The target is a PH domain-containing protein from Pseudonocardia.

Target sequence: MAWWRRSGPDLSEFTREGLLHQETVGGTITYRHYRAPGRSSSWAKELRRWTVILTQRRFTVLGPHGPVVDVPWTDRRFATLDIGLDGEKLLIVVDVSAFSADASGRVEVRARCADSAALLGMVRSLQRHVS

Starting minibinder sequence: MKSLEELLKEVAELVKNGDEESLREFRKEFAEVGIRISPEPEDREYVAVELPGEPSEKVEEAAEKLFENPKYRLLGAVLIAAYIKREEEAQ

Computed backbone of the complex, before any changes:
């Protein structure tokens, strides 16, 4: 239904990459001015269960229909992600056109991680170390 | 038109009483003006609200809080849609 409609990676793949963090939490996704084949939405918010995964190789957020974020630390598109905090939640703002040729808009992924500030620090450290 | 408080109370009673038919009618009524509230009440894992335009910041903050509580997910979606509809009619 969205620009991430594909089979998700096998969890054993993440282990082989050097698993650093794995956490399954509740959260939401908000779509703003979203356009994709078969769907256009000015504004939508959906309840989601997220699995947030950090490996030596990449940053991944898995939803029920596959990854919504799946970006290697060395990928030039990583810089287009705006990762921060919204209160106790990890907030990831995605420019959809940076990751899809036939979709556009902005999505906001919010994950209620156990310690979002610590997780954000890990993401920023890994991005700097591997880049 | 009912106040936002009256709408919240009415929808809360429908949810409390398990009045699925009335809740389904709310969804149909809003869909006619481009407001989608899905999934059906029995689908606890996928709750969504879609609006024809971007809501106010106050409505977005309320939506985020209501979606945080599984008990209020469908109620939250319906109340947000009703609130926006009421604001549009008041103009």
């Amino acid at each position: 239904m969205a620009w991430w409609r594909r089979s998700g990676p096998d969890l054993s793949e993440f282990t082989r990459e050097g698993l650093l963090h794995q956490e399954t939490v509740g959260g939401t996704i908000t779509y703003r001015h979203y356009r994709a084949p078969g769907r256009s939405s000015s504004w939508a918010k959906e309840l989601r269960r997220w699995t947030v995964i950090l490996t030596q190789r990449r940053f991944t957020v898995l939803g029920p229909h596959g990854p919504v974020v799946d970006v290697p630390w060395t990928d030039r598109r990583f810089a287009t992600l705006d990762i921060g905090l919204d209160g106790e939640k990890l907030l990831i703002v995605v420019d959809v056109s940076a990751f899809s040729a036939d979709a556009s808009g902005r999505v906001e992924v919010r994950a209620r991680c156990a310690d979002s500030a610590a997780l954000l620090g890990m993401v920023r450290s890994l991005q700097r170390h591997v880049s | 038109m009912k106040s936002l408080e009256e709408l919240l109370k009415e929808v809360a009673e429908l949810v409390k009483n398990g009045d699925e038919e009335s809740l389904r009618e709310f969804r149909k009524e809003f869909a006619e003006v481009g407001i989608r509230i899905s999934p059906e009440p029995e689908d606890r894992e996928y709750v969504a609200v879609e609006l024809p335009g971007e809501p106010s910041e106050k409505v977005e903050e309320a939506a985020e809080k209501l979606f945080e509580n599984p008990k209020y997910r469908l109620l939250g979606a319906v109340l947000i849609a009703a609130y926006i509809k009421r604001e549009e009619e008041a103009q």

All structures and effects on binding described here are computed predictions, not laboratory measurements.

The first variant carries L51→A in the binder's second strand. L51 shares a backbone hydrogen bond with target W43 and also rests against it. The variant is predicted to bind better and becomes the running best. Alanine keeps the bond, while binder V49 now reaches W43 and binder E68 meets target R112. A smaller side chain may let the strand settle closer.

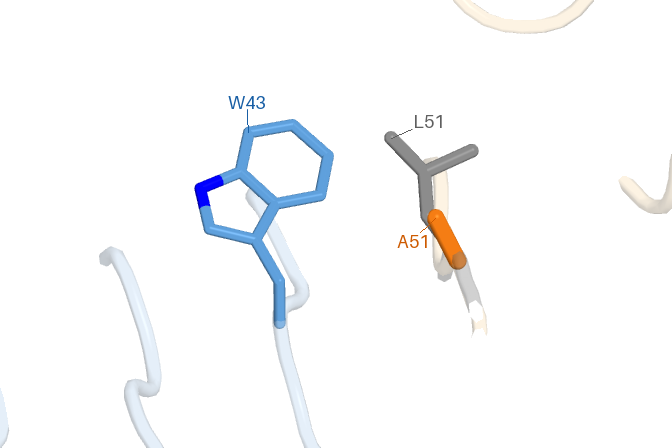
L51→A beside target W43, with the old side chain in gray, the new one in orange and the target in blue. Dashes in these pictures mark polar contacts in a single prediction; the discussion ignores those that don't recur across predictions.

The next variant combines V47→D, E64→R and E68→Q. V47 pairs its backbone with target L47, E64 bonds to target T28, K45 and K89, and E68 contacts target K89 and R112. Predicted binding is far worse, with no reliable placement of the binder. Arginine among lysines and aspartate beside leucine are both plausible causes.

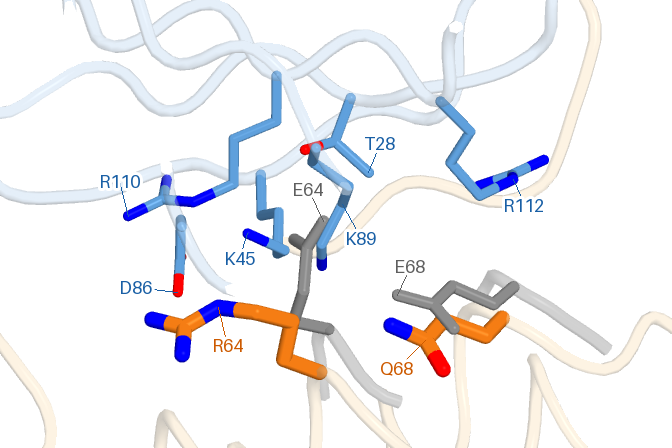
E64→R and E68→Q near target T28, K45, K89 and R112.

E40→F, E50→P and E64→K come together. E40 has no steady partner, E50 touches target S41 and A44, and E64 forms salt bridges with target K45 and K89. The variant scores far below the running best, and its position is uncertain. Proline may distort the strand, and lysine may repel the target's lysines.

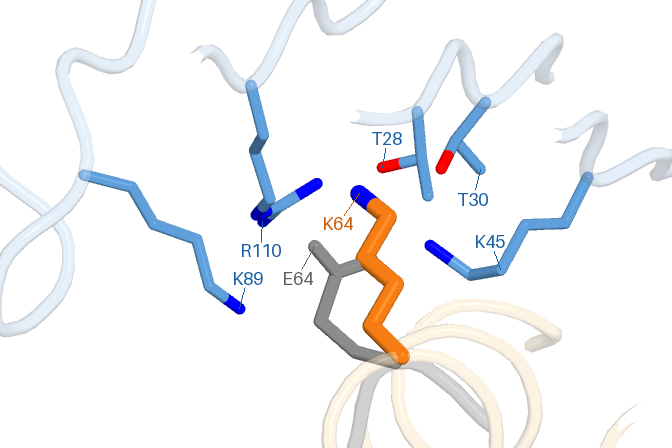
E64→K overlaid on the earlier pose, near target T28, K45 and K89.

E50→V and E54→W replace two glutamates: E50 hydrogen-bonds to target S41, and E54 contacts target R32, H33 and W43. The predicted effect is strongly negative. No dependable complex emerges, perhaps because neither replacement can supply the old polar bonds, including the salt bridge to R32.

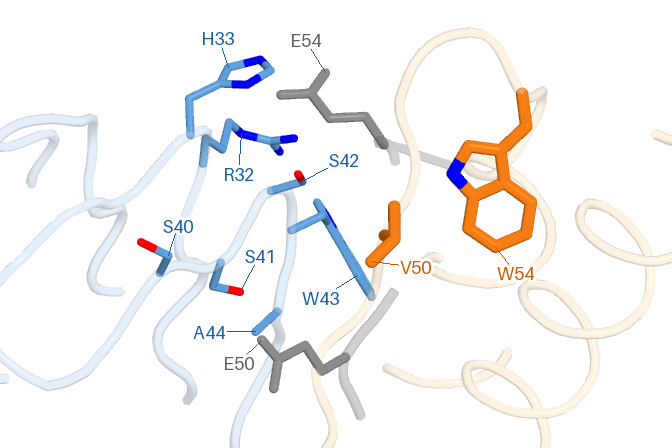
E50→V and E54→W overlaid on the earlier pose, near target R32, H33, S41 and W43.

E54→Y changes that same partner of target R32, alongside I84→F at a position with no steady contact. This pair is predicted to bind far more weakly and cannot be placed reliably. Both variants lacking E54 fare badly, which suggests its charge matters, though neither isolates it.

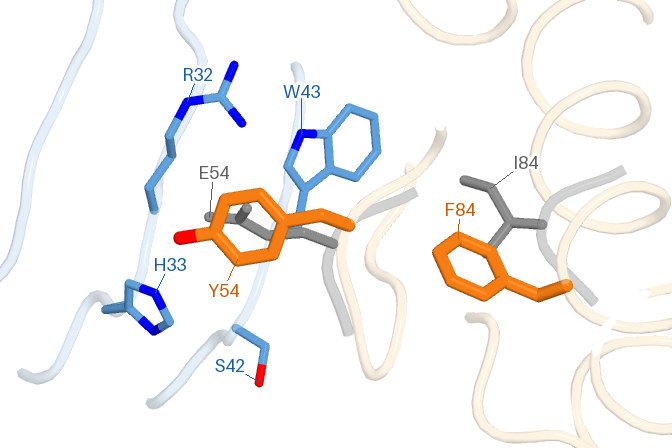
E54→Y and I84→F with target R32, H33, S42 and W43.

In Y46→I, P55→V and E64→D, the old residues touch target L47, W43 and the T28/K45/K89 cluster, respectively. The combination is predicted to be deleterious. I46 meets target R48 and V55 stays on W43, but binder E54 loses target R32 and W43. D64 keeps only the K45 salt bridge and lies near the negative target D86, so it may be too short for this cluster.

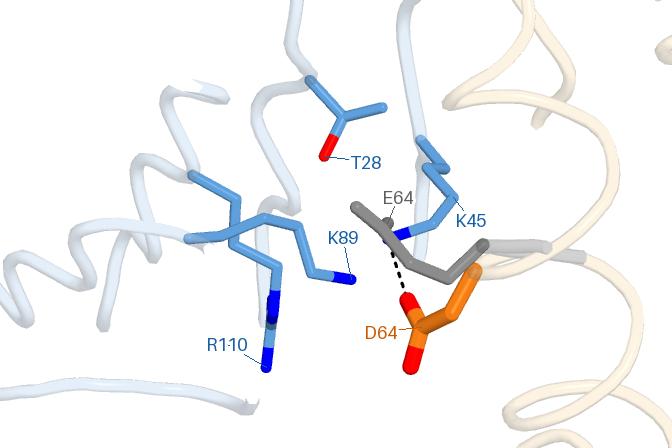
E64→D among target T28, K45, K89 and R110.

V49→D, A51→L and P52→L alter residues whose backbones bond to target K45, W43 and S42, respectively. The variant is predicted to bind worse. It docks differently, with D49 grazing target R112, L51 against target L47 and L52 without a steady partner. Added charge and bulk probably disfavor the original strand pairing.

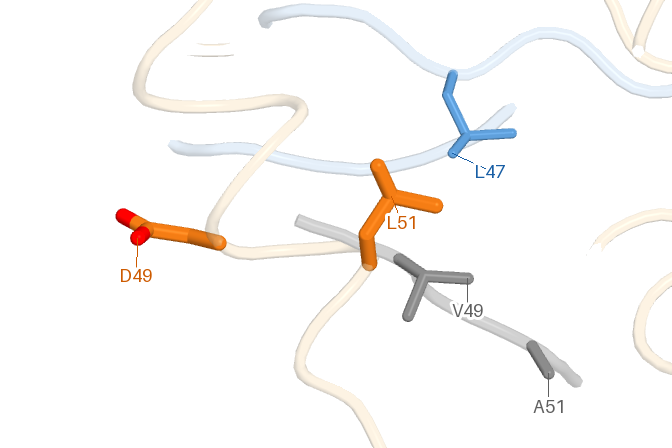
V49→D and A51→L near target L47, with the old binder overlaid on the new pose.

A51→M alone lengthens the residue paired with the backbone of target W43. It scores below the running best. The backbone bond survives and binder Y46 gains contact with target E46, but binder E64 no longer nestles against target T28. Since methionine and leucine both trail alanine, small size seems to suit this position.

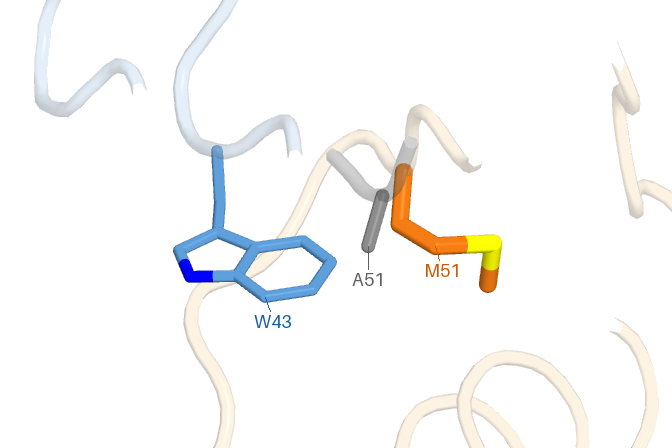
A51→M beside target W43.

E40→D and E45→D change loop residues without steady contacts, while E64→Q neutralizes the partner of target T28, K45 and K89. The predicted effect is positive, and all three enter the running best. Q64 hydrogen-bonds to T28 and K45 and lies against target K45, K89 and R110. D40 and D45 only brush target H65 and L47, respectively. Glutamine's reach and hydrogen bonding may make up for the lost charge, but the gain belongs to the set.

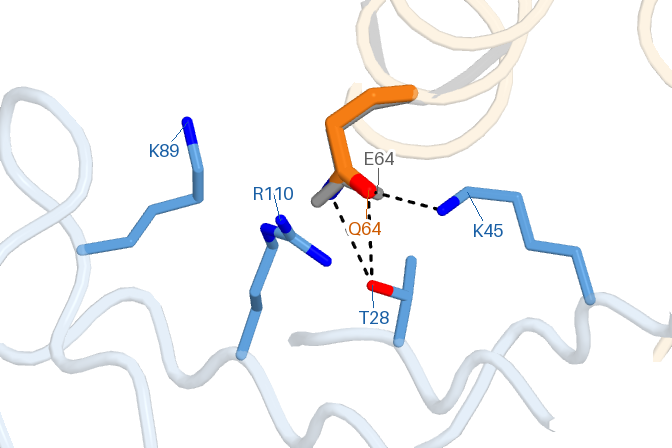
E64→Q among target T28, K45, K89 and R110.

D45→I, E60→L and E68→F make three acidic residues hydrophobic. D45 grazes target L47, E60 bonds to target R32 and W43, and E68 bonds to target K89 and R112. The variant is predicted to bind far worse and finds no convincing position. Removing salt bridges to this basic surface is a likely reason.

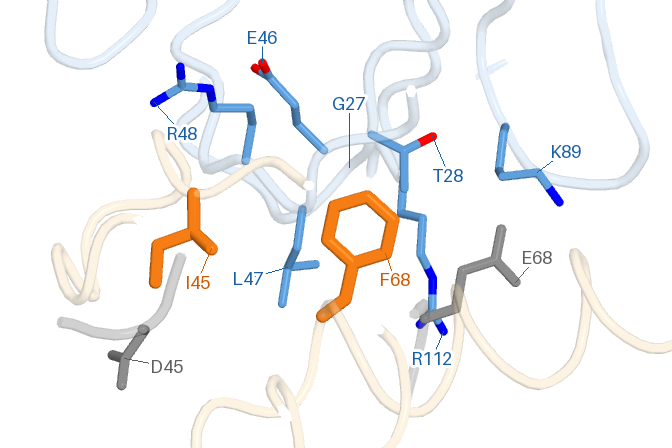
E68→F and D45→I overlaid on the earlier pose, near target L47, R48, K89 and R112.

E60→L by itself replaces the carboxylate that forms a salt bridge with target R32 and a hydrogen bond with target W43. It is predicted to be strongly deleterious. This one mutation is enough to leave the docking uncertain, presumably because leucine can make neither bond.

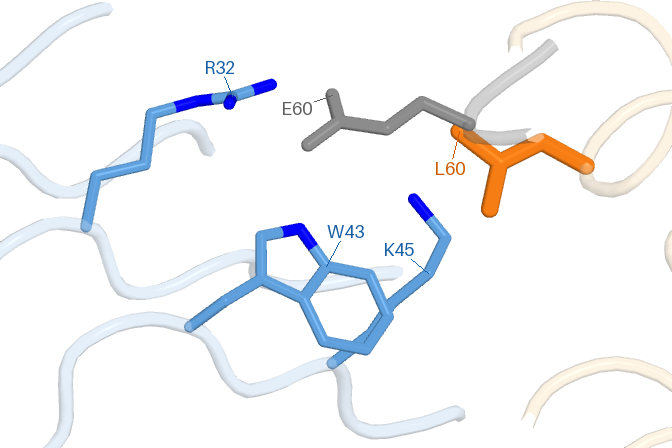
E60→L with target R32, W43 and K45.

Another variant joins E42→N, E60→I and Q64→W. E42 has no steady contact, E60 holds target R32 and W43, and Q64 bonds to target T28 and K45. It scores far below the running best. N42 remains free, I60 touches target W43 and K45, and W64 spreads over target G27, T28, L47 and R112. Binder E54 and F67 also lose contacts. Nonpolar packing appears to be a poor substitute for the polar bonds.

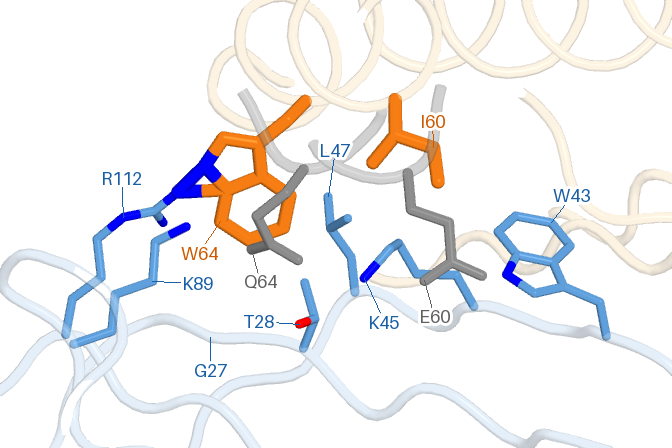
Q64→W and E60→I near target T28, W43, K45 and L47, with the old binder overlaid on the new pose.

E68→D shortens a residue touching target K89 and R112, and R73→P replaces one lying against target L47. The pair is predicted to bind far more tightly and joins the running best. D68 keeps the K89 salt bridge and P73 stays on L47. Binder P70 now meets L47 too, binder E54 leans on target H33, and binder F67 gains a backbone hydrogen bond to R112. Proline may stiffen the start of its helix while removing a positive charge near R112, though neither mutation is tested alone.

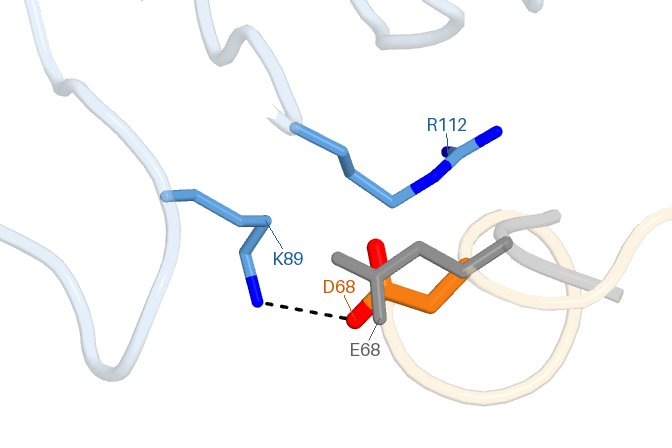
E68→D beside target K89 and R112.

I84→F now appears alone, at a residue that touches target W43 in the running best. The variant is predicted to bind more weakly. F84 loses that contact, and although binder D68 gains a salt bridge to target R112, binder E54, Q64 and F67 each give up an interaction. The larger ring may shift the fit across the interface.

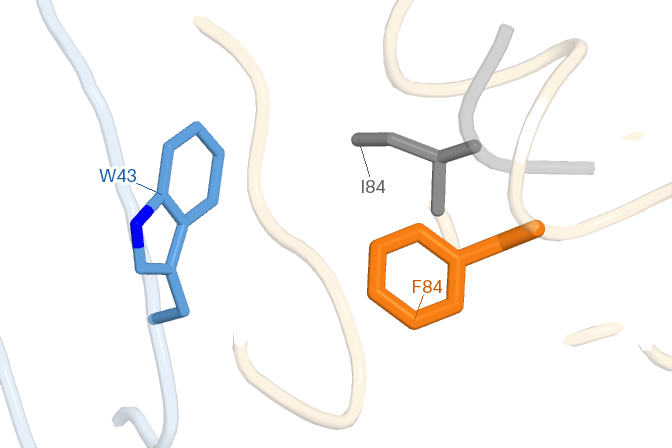
I84→F with target W43.

V49→D and E60→L change two neighbors of target W43, which also bond to target K45 and R32, respectively. The predicted effect is strongly negative, and no trustworthy arrangement results. E60→L does this on its own, so little can be inferred about D49.

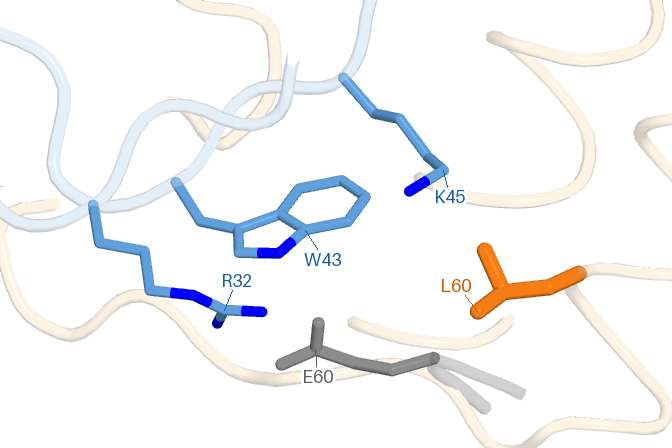
E60→L overlaid on the earlier pose, near target R32, W43 and K45.

V33→I, R44→P and E87→L all fall at positions without steady target contact. Together they are predicted to bind far worse. The new residues also stay off the target, yet binder E54 loses target H33 and binder F67 loses target E46, while binder D68 and I80 gain target R112 and W43, respectively. These shifts do not clearly explain so large a drop.

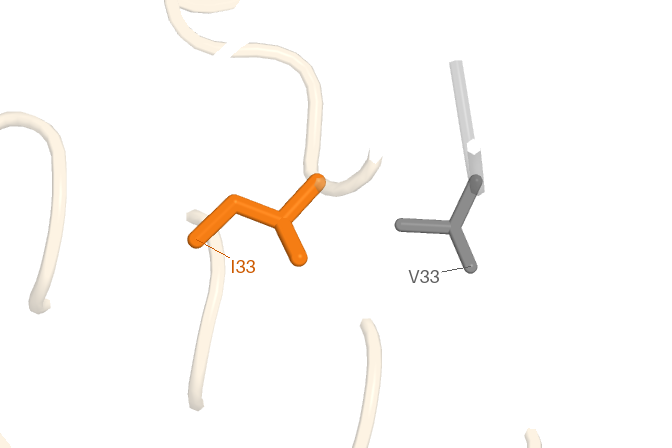
V33→I with the old binder overlaid on the new pose and no target residue close enough to draw.

L23→I changes a residue in the binder's second helix that has no lasting target contact. It is predicted to be about neutral, so the running best stands. Isoleucine likewise finds no partner, which probably accounts for the result.

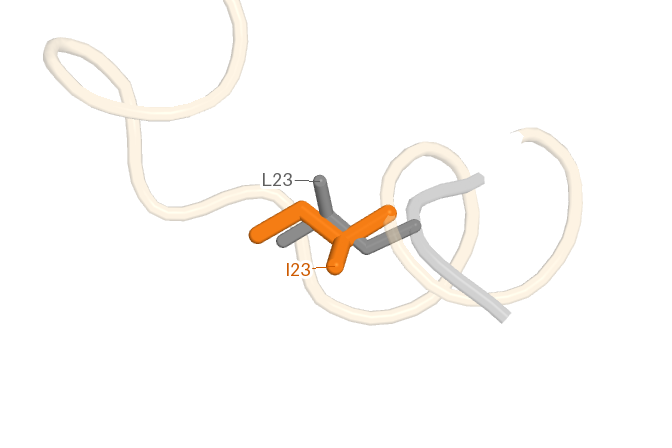
L23→I, with no target residue close enough to draw.

The best design overall carries E40→D, E45→D, L51→A, E64→Q, E68→D and R73→P. It is predicted to bind far better than the start, with a confidently modelled interface.

Final sequence: MKSLEELLKEVAELVKNGDEESLREFRKEFAEVGIRISPDPEDRDYVAVEAPGEPSEKVEEAAQKLFDNPKYPLLGAVLIAAYIKREEEAQ

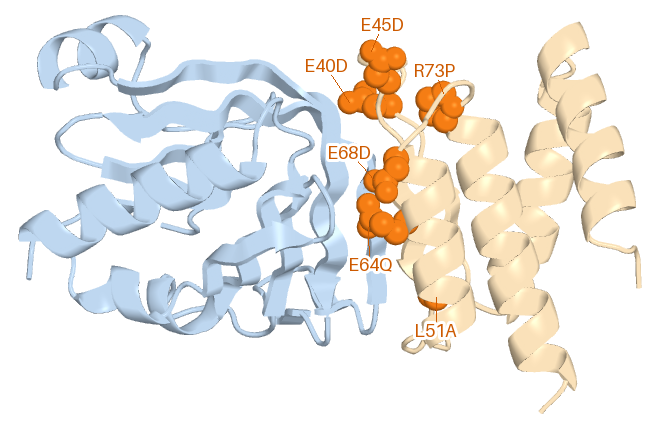
The final complex, with the target in pale blue, the binder in pale orange and side chains that differ from the start as orange spheres.

The predictions favor a binder whose strand pairs with the target's backbone, through binder V47, V49 and A51 opposite target L47, K45 and W43, with a small side chain at position 51. Target W43 is surrounded by binder V49, E54, P55, E60 and I84, while target L47 takes nonpolar contacts from binder V47, F67, P70 and P73.

Around this core, the favored binder offers acidic residues to the target's basic ones: E60 and E54 to R32, D68 to K89, and D45 to R49. The case for E60 is the clearest, as the others change only in combinations. Binder position 64 appears suited to a glutamine that reaches target T28 and K45. Single mutations argue against leucine at binder position 60, bulk at 51 and phenylalanine at 84. Combined mutations argue less firmly against positive charge at 64, aromatic residues at 54, and aspartate or proline within the pairing strand.